# Fitting a nanobody to ribosomal protein uL23

This site on the bacterial large ribosomal subunit protein uL23 mixes oily side chains with lysines and acidic residues. The chemical problem is to cover the greasy surface without stranding charges away from water.

Target sequence: MNIYDVIKKPLITEKTTIEKDNKNVVTFVVHNDANKIEIKQATEKLFKVKVDSVKTATVAGKVKRVGKTVGKRSNWKKAYVALQEGSTIDFFEV

Starting nanobody: EVQLVESGGGLVQAGGSLRLSCVASGIPISRYQLAWYRQPPGNERDWVATIFAGVEFYADSVKGRFTVSRDNAKNTLYLQMNSLEPEDTATYYCWDEAYKIWGQGTLVTVSS

The predicted pose of the binder on its target:
Amino acid sequence: MNIYDVIKKPLITEKTTIEKDNKNVVTFVVHNDANKIEIKQATEKLFKVKVDSVKTATVAGKVKRVGKTVGKRSNWKKAYVALQEGSTIDFFEV
Amino acid sequence: EVQLVESGGGLVQAGGSLRLSCVASGIPISRYQLAWYRQPPGNERDWVATIFAGVEFYADSVKGRFTVSRDNAKNTLYLQMNSLEPEDTATYYCWDEAYKIWGQGTLVTVSS
């Protein structure tokens, strides 16, 4: 899988920012078919860091109502990427 | 006070190009976590592009056509939009995750 297709975007929330500061874990939205090896490789190449471990979770899409139709957004996959000691990704560029 | 101001929207024919700007004030743009969103008429606001740690990310619908960039000296985030399609018609917003603020938006209309 192309590395630009593996990681779709960073997931930046108050919770994920706390996890980054406390545990050196960066969170991404990833392609549903991406595996942990691909996510590790993509993260290391894109951000020039070393990854300790990757955990993934599938998140259920929200249900919404539009007129008489009830739709559900697609499920999406997030990845928790723990960086090795000494590696970091700075949310704010210097 | 932290503010985001978008500009550069307008009417353009399909196949055309526009460059949007988001000027940040109050603190240096390097301290923001900025992204572009768009809201098509009658629809929800959708993510378009962001720069994170020097890496550009794009929604699938705009990859290869749009380029996001940042000029820290001018405190400005840009969105270069090429090969515009009528489906790109939307109000484009700048969003800052760190301060949880939106700009006022700039309207882009792509006619066929």
């Amino acid at each position: 899988m192309n590395i630009y297709d593996v990681i779709k975007k960073p997931l930046i929330t108050e919770k994920t920012t706390i996890e980054k500061d406390n545990k050196n874990v960066v969170t991404f939205v990833v392609h549903n078919d991406a595996n942990k090896i691909e996510i590790k490789q993509a993260t290391e190449k894109l951000f020039k860091v070393k990854v300790d471990s990757v955990k993934t979770a599938t998140v259920a899409g929200k249900v919404k109502r539009v007129g008489k139709t009830v739709g559900k957004r697609s499920n999406w996959k997030k990845a928790y990427v723990a960086l090795q000691e000494g590696s970091t990704i700075d949310f704010f560029e210097v | 006070e932290v503010q985001l101001v978008e500009s550069g929207g307008g009417l353009v024919q399909a196949g055309g190009s526009l460059r949007l700007s988001c000027v940040a004030s109050g603190i240096p743009i390097s301290r923001y976590q900025l992204a572009w969103y768009r809201q098509p008429p009658g629809n929800e606001r959708d993510w378009v592009a962001t720069i994170f740690a020097g890496v550009e990310f794009y929604a699938d619908s705009v990859k290869g056509r749009f380029t996001v960039s940042r000029d820290n000296a001018k405190n400005t985030l840009y969105l270069q939009m090429n090969s515009l399609e009528p489906e790109d018609t939307a109000t484009y917003y700048c969003w800052d995750e760190a301060y949880k603020i939106w700009g006022q938006g700039t309207l882009v209309t792509v006619s066929s």

Nothing here is measured: the structures are models, and every effect on binding is a prediction drawn from the modelled interface. Numbering runs sequentially along each chain and follows no antibody scheme. Substitutions are always in the binder, and each mutant is compared with the template, the best design so far.

## Val55→Trp/Ala98→Val

What happens when CDR2 and CDR3 each receive a larger hydrophobic residue?

Prediction: a large loss. In the template, Val55 rests on target Leu46 and Phe47, and Ala98 on target Phe92. The mutant has no reliable pose. Tryptophan may be too bulky, but either substitution could be responsible.

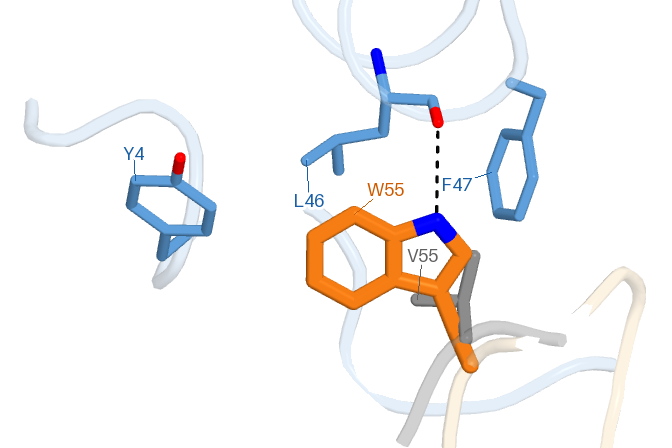
Val55→Trp beside target Tyr4, Leu46 and Phe47, with the old side chain gray, the new one orange and the target blue. In every panel, a dashed line is a polar contact in that particular model; the text counts only contacts that most of the models share.

## Arg31→Trp

Does CDR1 benefit from trading a charge for an aromatic ring?

Prediction: a loss. Tryptophan, like arginine, only grazes target Phe92, so the ring finds little to cover. Elsewhere, binder Thr50 leaves target Pro10.

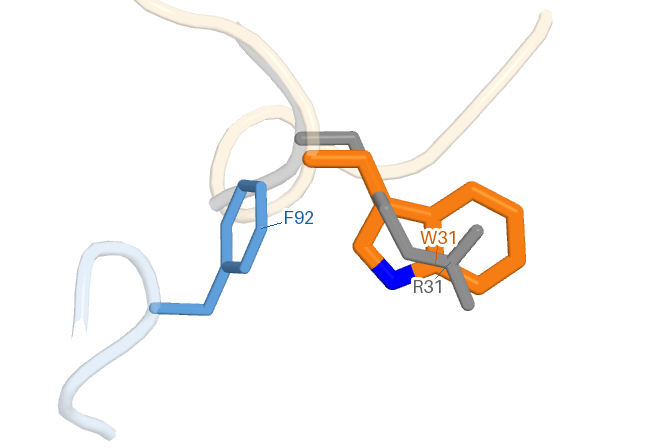
Arg31→Trp near target Phe92.

## Ala53→Ser/Ala98→Leu

How does a hydroxyl in CDR2 fare alongside a longer CDR3 side chain?

Prediction: a gain, and this mutant becomes the template. Ser53 keeps alanine's contact with target Phe47 and adds a hydrogen bond to the backbone of target Asp90. Leu98 still meets target Phe92 and now reaches Ile12 too. Either could help.

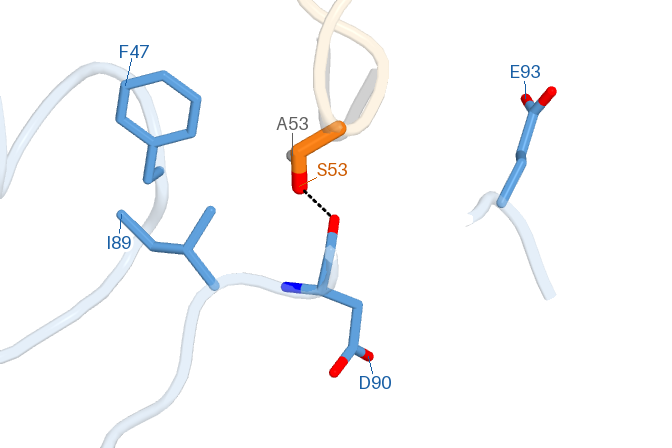
Ala53→Ser among target Phe47, Ile89, Asp90 and Glu93.

## Gln33→Tyr

Is a ring preferable to an amide at this CDR1 position?

Prediction: no real change, so Gln33 stays. Tyrosine keeps the contact with target Ile12 and adds Phe91. However, binder Leu98 leaves target Phe92, and framework salt bridges to target Arg73 and Glu93 disappear, perhaps cancelling the benefit.

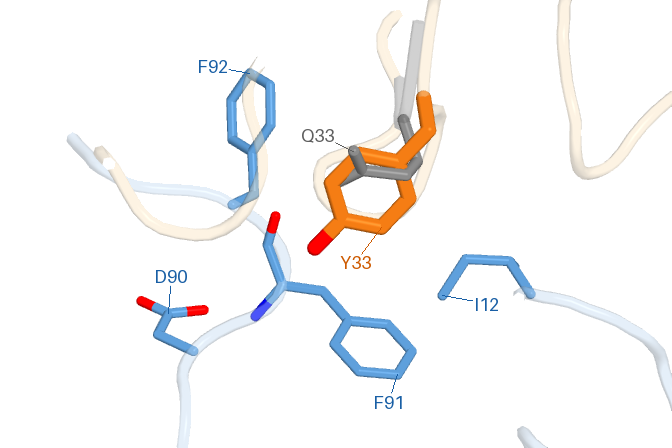
Gln33→Tyr near target Ile12, Phe91 and Phe92.

## Gln33→Glu/Ser53→Ala

What if CDR1 gains an acid while CDR2 sheds its hydroxyl?

Prediction: the pair brings a loss. Residue 33 shifts from target Ile12 to Phe91, an oily neighbor for a carboxylate, and Ala53 gives up the backbone hydrogen bond. Binder Arg31 settles on target Phe92, while binder Lys63 loses its salt bridge to target Asp5.

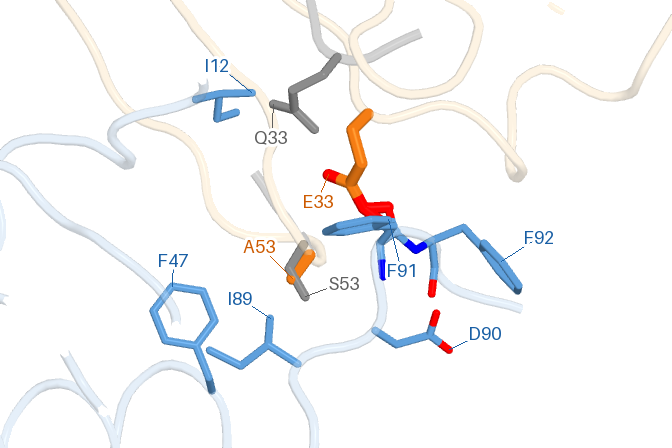
Gln33→Glu/Ser53→Ala with target Ile12, Phe47, Asp90 and Phe91.

## Ser53→Ile/Phe57→Trp

Can CDR2 take extra bulk in two places?

Prediction: a large loss, with no dependable pose. The template's Phe57 lies against target Ile7, Lys8, Lys9, Pro10 and Phe47, while Ser53 also adjoins target Phe47. Enlarging either could crowd this region.

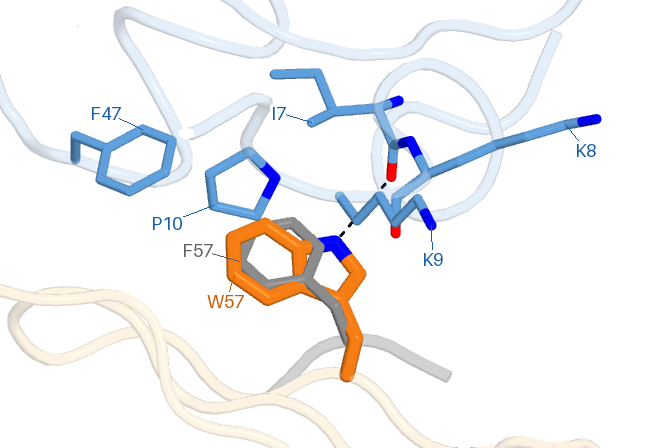
Phe57→Trp beside target Ile7 through Pro10 and Phe47.

## Tyr32→Arg/Phe57→Asp

How do two charges serve in place of two rings?

Prediction: the loss is large, and no convincing complex forms. Tyr32 only brushes target Phe92, whereas Phe57 is extensively packed, making its removal the likelier cause. Aspartate might seem suited to target Lys8 and Lys9, but offers little nonpolar surface.

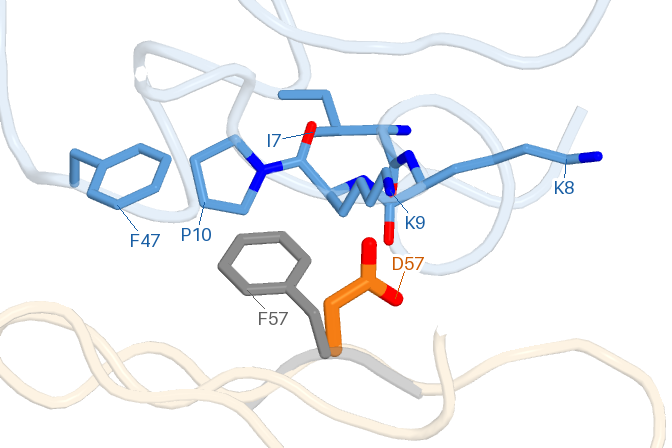
Phe57→Asp, overlaid on the template's pose, beside target Ile7 through Pro10 and Phe47.

## Leu98→Ala

Does side-chain length matter at this CDR3 position?

Prediction: shortening it causes a loss. Alanine retains target Phe92 but no longer reaches Ile12. This single substitution supports leucine's part in the earlier gain, probably through bridging both hydrophobic residues.

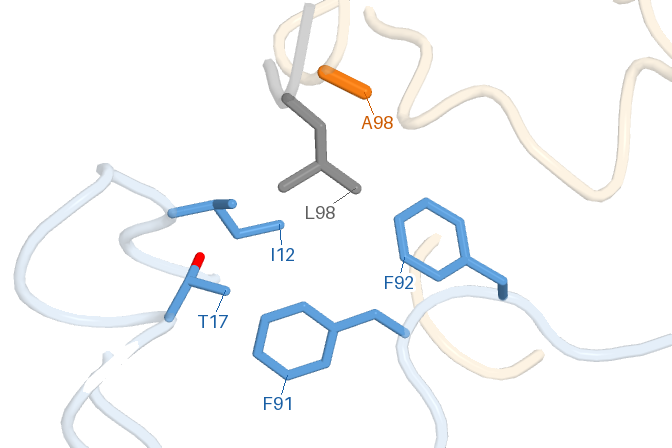
Leu98→Ala near target Ile12, Phe91 and Phe92.

## Ser53→Thr

What does one more methyl group do in CDR2?

Prediction: a loss. Residue 53 trades target Phe47 and the Asp90 hydrogen bond for Ile89 and a backbone hydrogen bond with Glu93. Neighboring binder Phe52 loses target Val26 and Phe28, suggesting that the branched side chain displaces the loop.

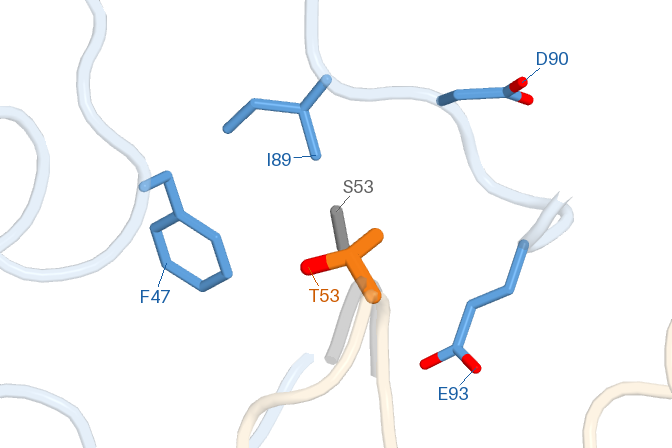
Ser53→Thr among target Phe47, Ile89, Asp90 and Glu93.

## Phe57→Tyr

Can this CDR2 ring carry a hydroxyl?

Prediction: a large loss from one added oxygen. The model no longer places the binder with confidence. Phenylalanine's seat between the target's Ile7–Pro10 stretch and Phe47 may offer neither room nor a partner for a polar tip.

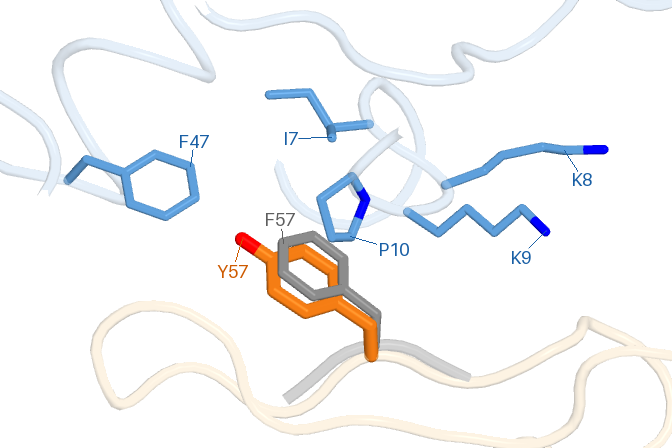
Phe57→Tyr, overlaid on the template's pose, beside target Ile7 through Pro10 and Phe47.

## Tyr99→Arg

What follows when a CDR3 ring becomes a positive charge?

Prediction: a gain, and Arg99 joins the template. Neither residue touches the target steadily, so the contacts do not explain this result.

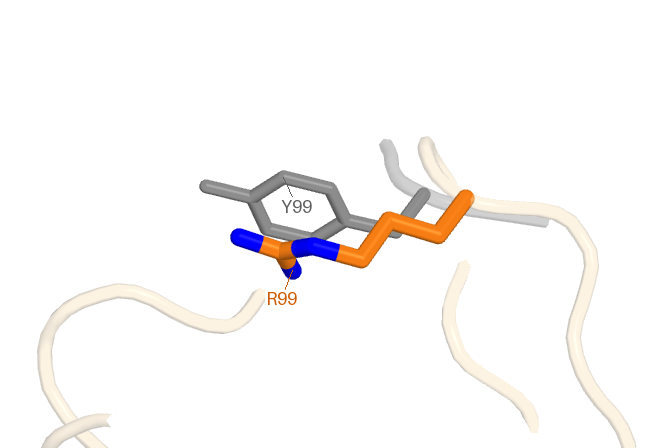
Tyr99→Arg, with no target residue close enough to draw.

## Ser53→Ala

How much is the serine hydroxyl worth by itself?

Prediction: essentially no change, and Ser53 remains. Alanine keeps target Phe47 but drops the hydrogen bond to target Asp90, which therefore seems dispensable. In hindsight, Leu98 probably drove the earlier paired gain, and Glu33 the loss with Gln33→Glu/Ser53→Ala.

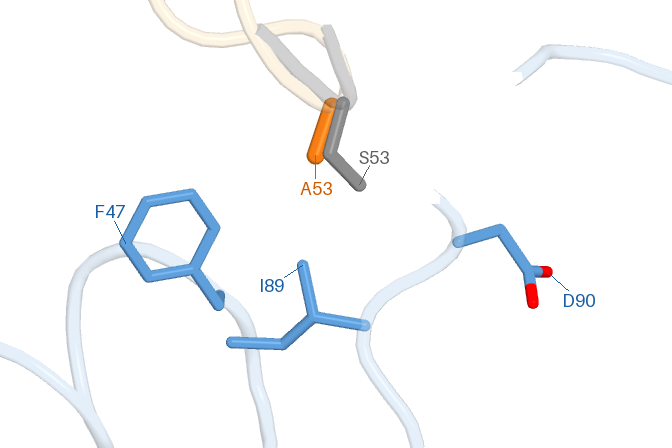
Ser53→Ala near target Phe47, Ile89 and Asp90.

## Glu97→Pro

How does CDR3 respond to proline?

Prediction: a gain, carried into the template. Both residues lie against target Ile12. Proline may suit that oily neighbor better than an acid does, or may stiffen the loop; the unchanged contact cannot tell us which.

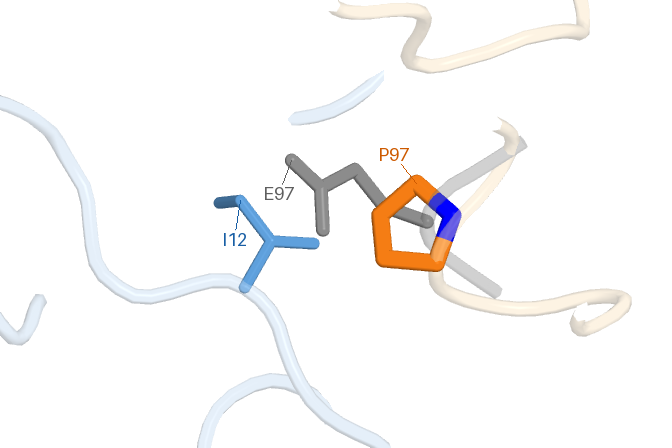
Glu97→Pro beside target Ile12.

## Val55→Ala

Would a smaller side chain do at this CDR2 position?

Prediction: trimming it gives a loss. Alanine still touches target Leu46 and Phe47, and binder Phe57 now reaches target Leu46 as well. Valine's extra carbons presumably fill the space more completely.

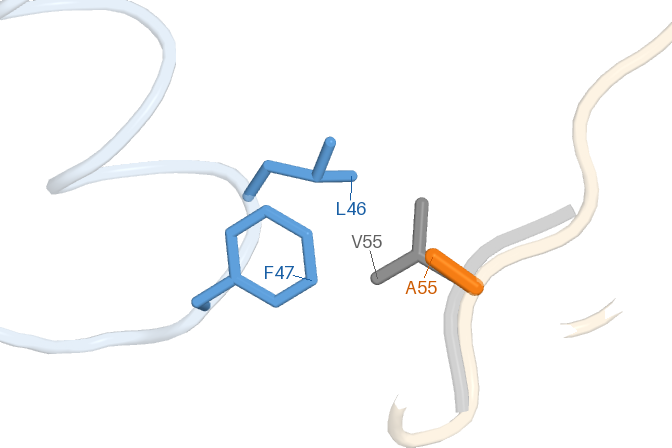
Val55→Ala against target Leu46 and Phe47.

## Phe52→Met/Phe57→Ile

Can other hydrophobic residues stand in for two CDR2 rings?

Prediction: a large loss, leaving the pose uncertain. The template's Phe52 nestles among target Pro10, Ile12, Val26, Phe28, Phe47, Ile89 and Phe91, and Phe57 covers the adjoining patch. Oiliness alone seems insufficient, although blame cannot be divided between the substitutions.

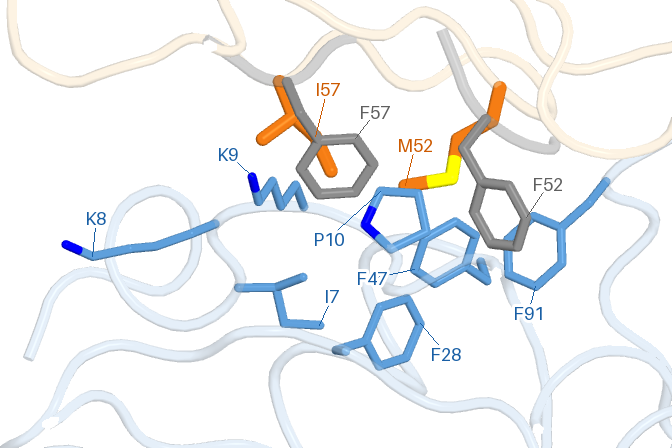
Phe52→Met/Phe57→Ile with target Pro10, Phe28, Phe47 and Phe91.

## Leu34→Val/Ser53→Ala

What comes of shrinking one residue each in CDR1 and CDR2?

Prediction: a loss. Residue 34 has no lasting target contact in either form, and residue 53 keeps target Phe47. Binder Gln33 gains a hydrogen bond to target Phe91's backbone, but binder Thr50 leaves target Pro10. Since Ala53 was neutral before, Val34 may be disturbing the loops indirectly.

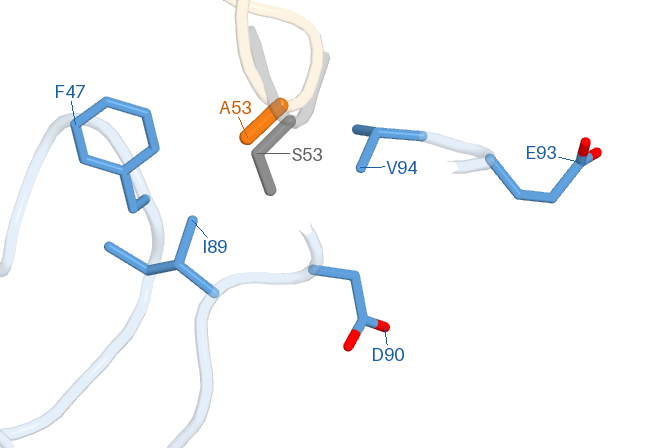
Ser53→Ala near target Phe47, Ile89, Asp90 and Glu93.

## Phe57→Leu/Pro97→Val

How do branched side chains perform in place of these two rings?

Prediction: together they produce a large loss. Leu57 retains target Lys8 and Lys9 but gives up Ile7, Pro10 and Phe47, which probably matters most. Val97 still meets target Ile12, though binder Leu98 loses target Thr13. New framework contacts with target Tyr4 and Lys8 do not compensate.

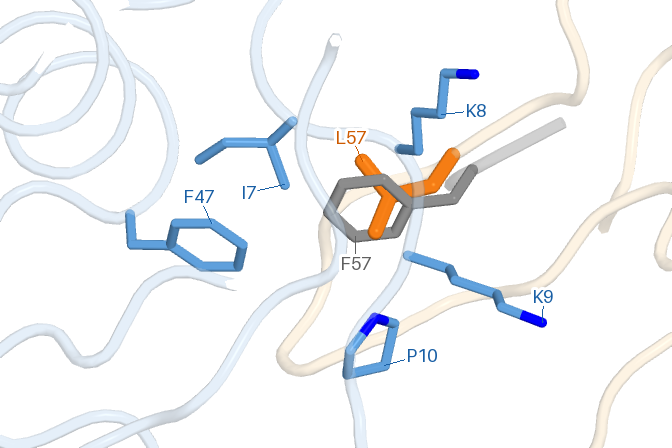
Phe57→Leu beside target Ile7 through Pro10 and Phe47.

## Ile51→Leu/Phe52→Tyr

Are two conservative CDR2 substitutions tolerated?

Prediction: a loss. Residue 51 makes no steady target contact either way. Tyr52 keeps most of phenylalanine's partners but loses target Val26 and Phe28, perhaps because its hydroxyl resists burial. Binder Leu98 also shifts from target Thr13 and Phe92 to Thr17.

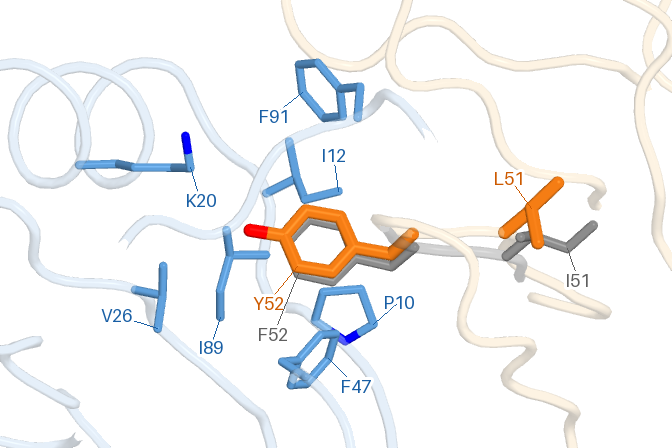
Ile51→Leu/Phe52→Tyr with target Pro10, Val26, Phe47 and Phe91.

## Tyr32→Val/Ser53→Asp

What about a smaller CDR1 residue paired with an acid in CDR2?

Prediction: a gain, making this the new template. Val32, like tyrosine, only skims target Phe92. Asp53 keeps target Phe47 and adds Ile89 and Asp90, although that brings two negative charges together. Framework contacts with target Lys64 and Arg73 are also lost. The broader packing may help, but the contacts give no clear explanation, and neither substitution is tested alone.

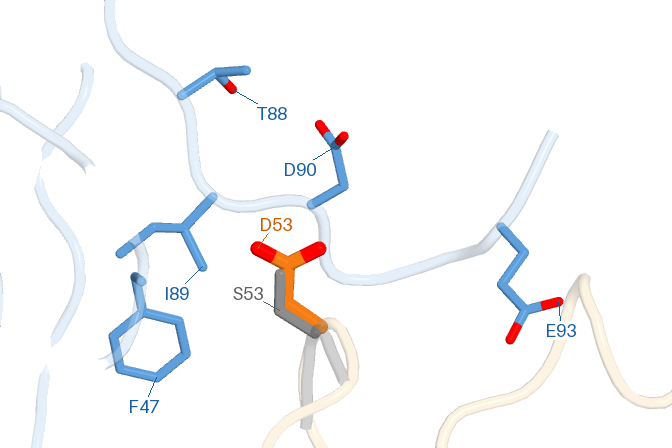
Ser53→Asp among target Phe47, Ile89, Asp90 and Glu93.

## What uL23 asks of a binder

The best design carries Tyr32→Val/Ala53→Asp/Glu97→Pro/Ala98→Leu/Tyr99→Arg relative to the start. It shows a large predicted gain overall and a confidently modelled interface.

Final nanobody: EVQLVESGGGLVQAGGSLRLSCVASGIPISRVQLAWYRQPPGNERDWVATIFDGVEFYADSVKGRFTVSRDNAKNTLYLQMNSLEPEDTATYYCWDPLRKIWGQGTLVTVSS

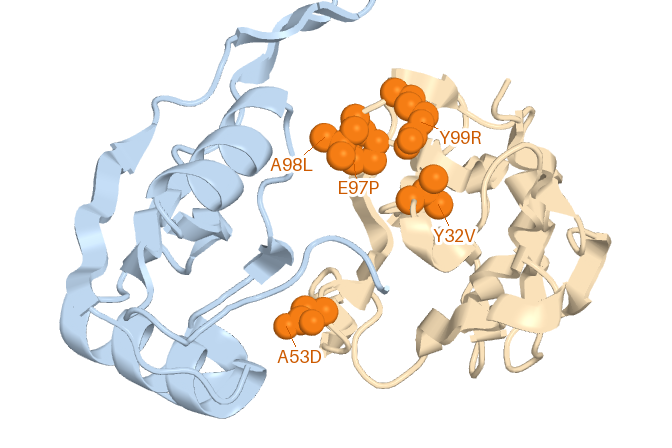
The whole final complex, with the target pale blue, the binder pale orange and side chains that differ from the start as orange spheres.

The predictions favor a hydrophobic core built on CDR2. Binder Phe52 fills the patch lined by target Val26, Phe28 and Phe91, Val55 covers target Leu46 and Phe47, and Phe57 lies along target Ile7 through Pro10. Every mutant replacing either phenylalanine shows a predicted loss, large whenever position 57 is involved, though only Phe57→Tyr is tested singly.

In CDR3, the models prefer proline at 97 against target Ile12 and leucine at 98, long enough to span target Ile12 and Phe92. They also favor Arg99, for reasons the contacts leave open. Binder position 53 accepts alanine or serine, and aspartate in the company of Val32. Around the rim, binder Glu44 and Arg70 form modelled salt bridges with target Arg73 and Glu93.

The predictions argue against hydroxyls on the two phenylalanines, shorter side chains at 55 or 98, tryptophan at 31 and, less certainly, an acid at 33 or branching next to the backbone at 53. They favor closely fitted nonpolar side chains, with most charge left toward the edge.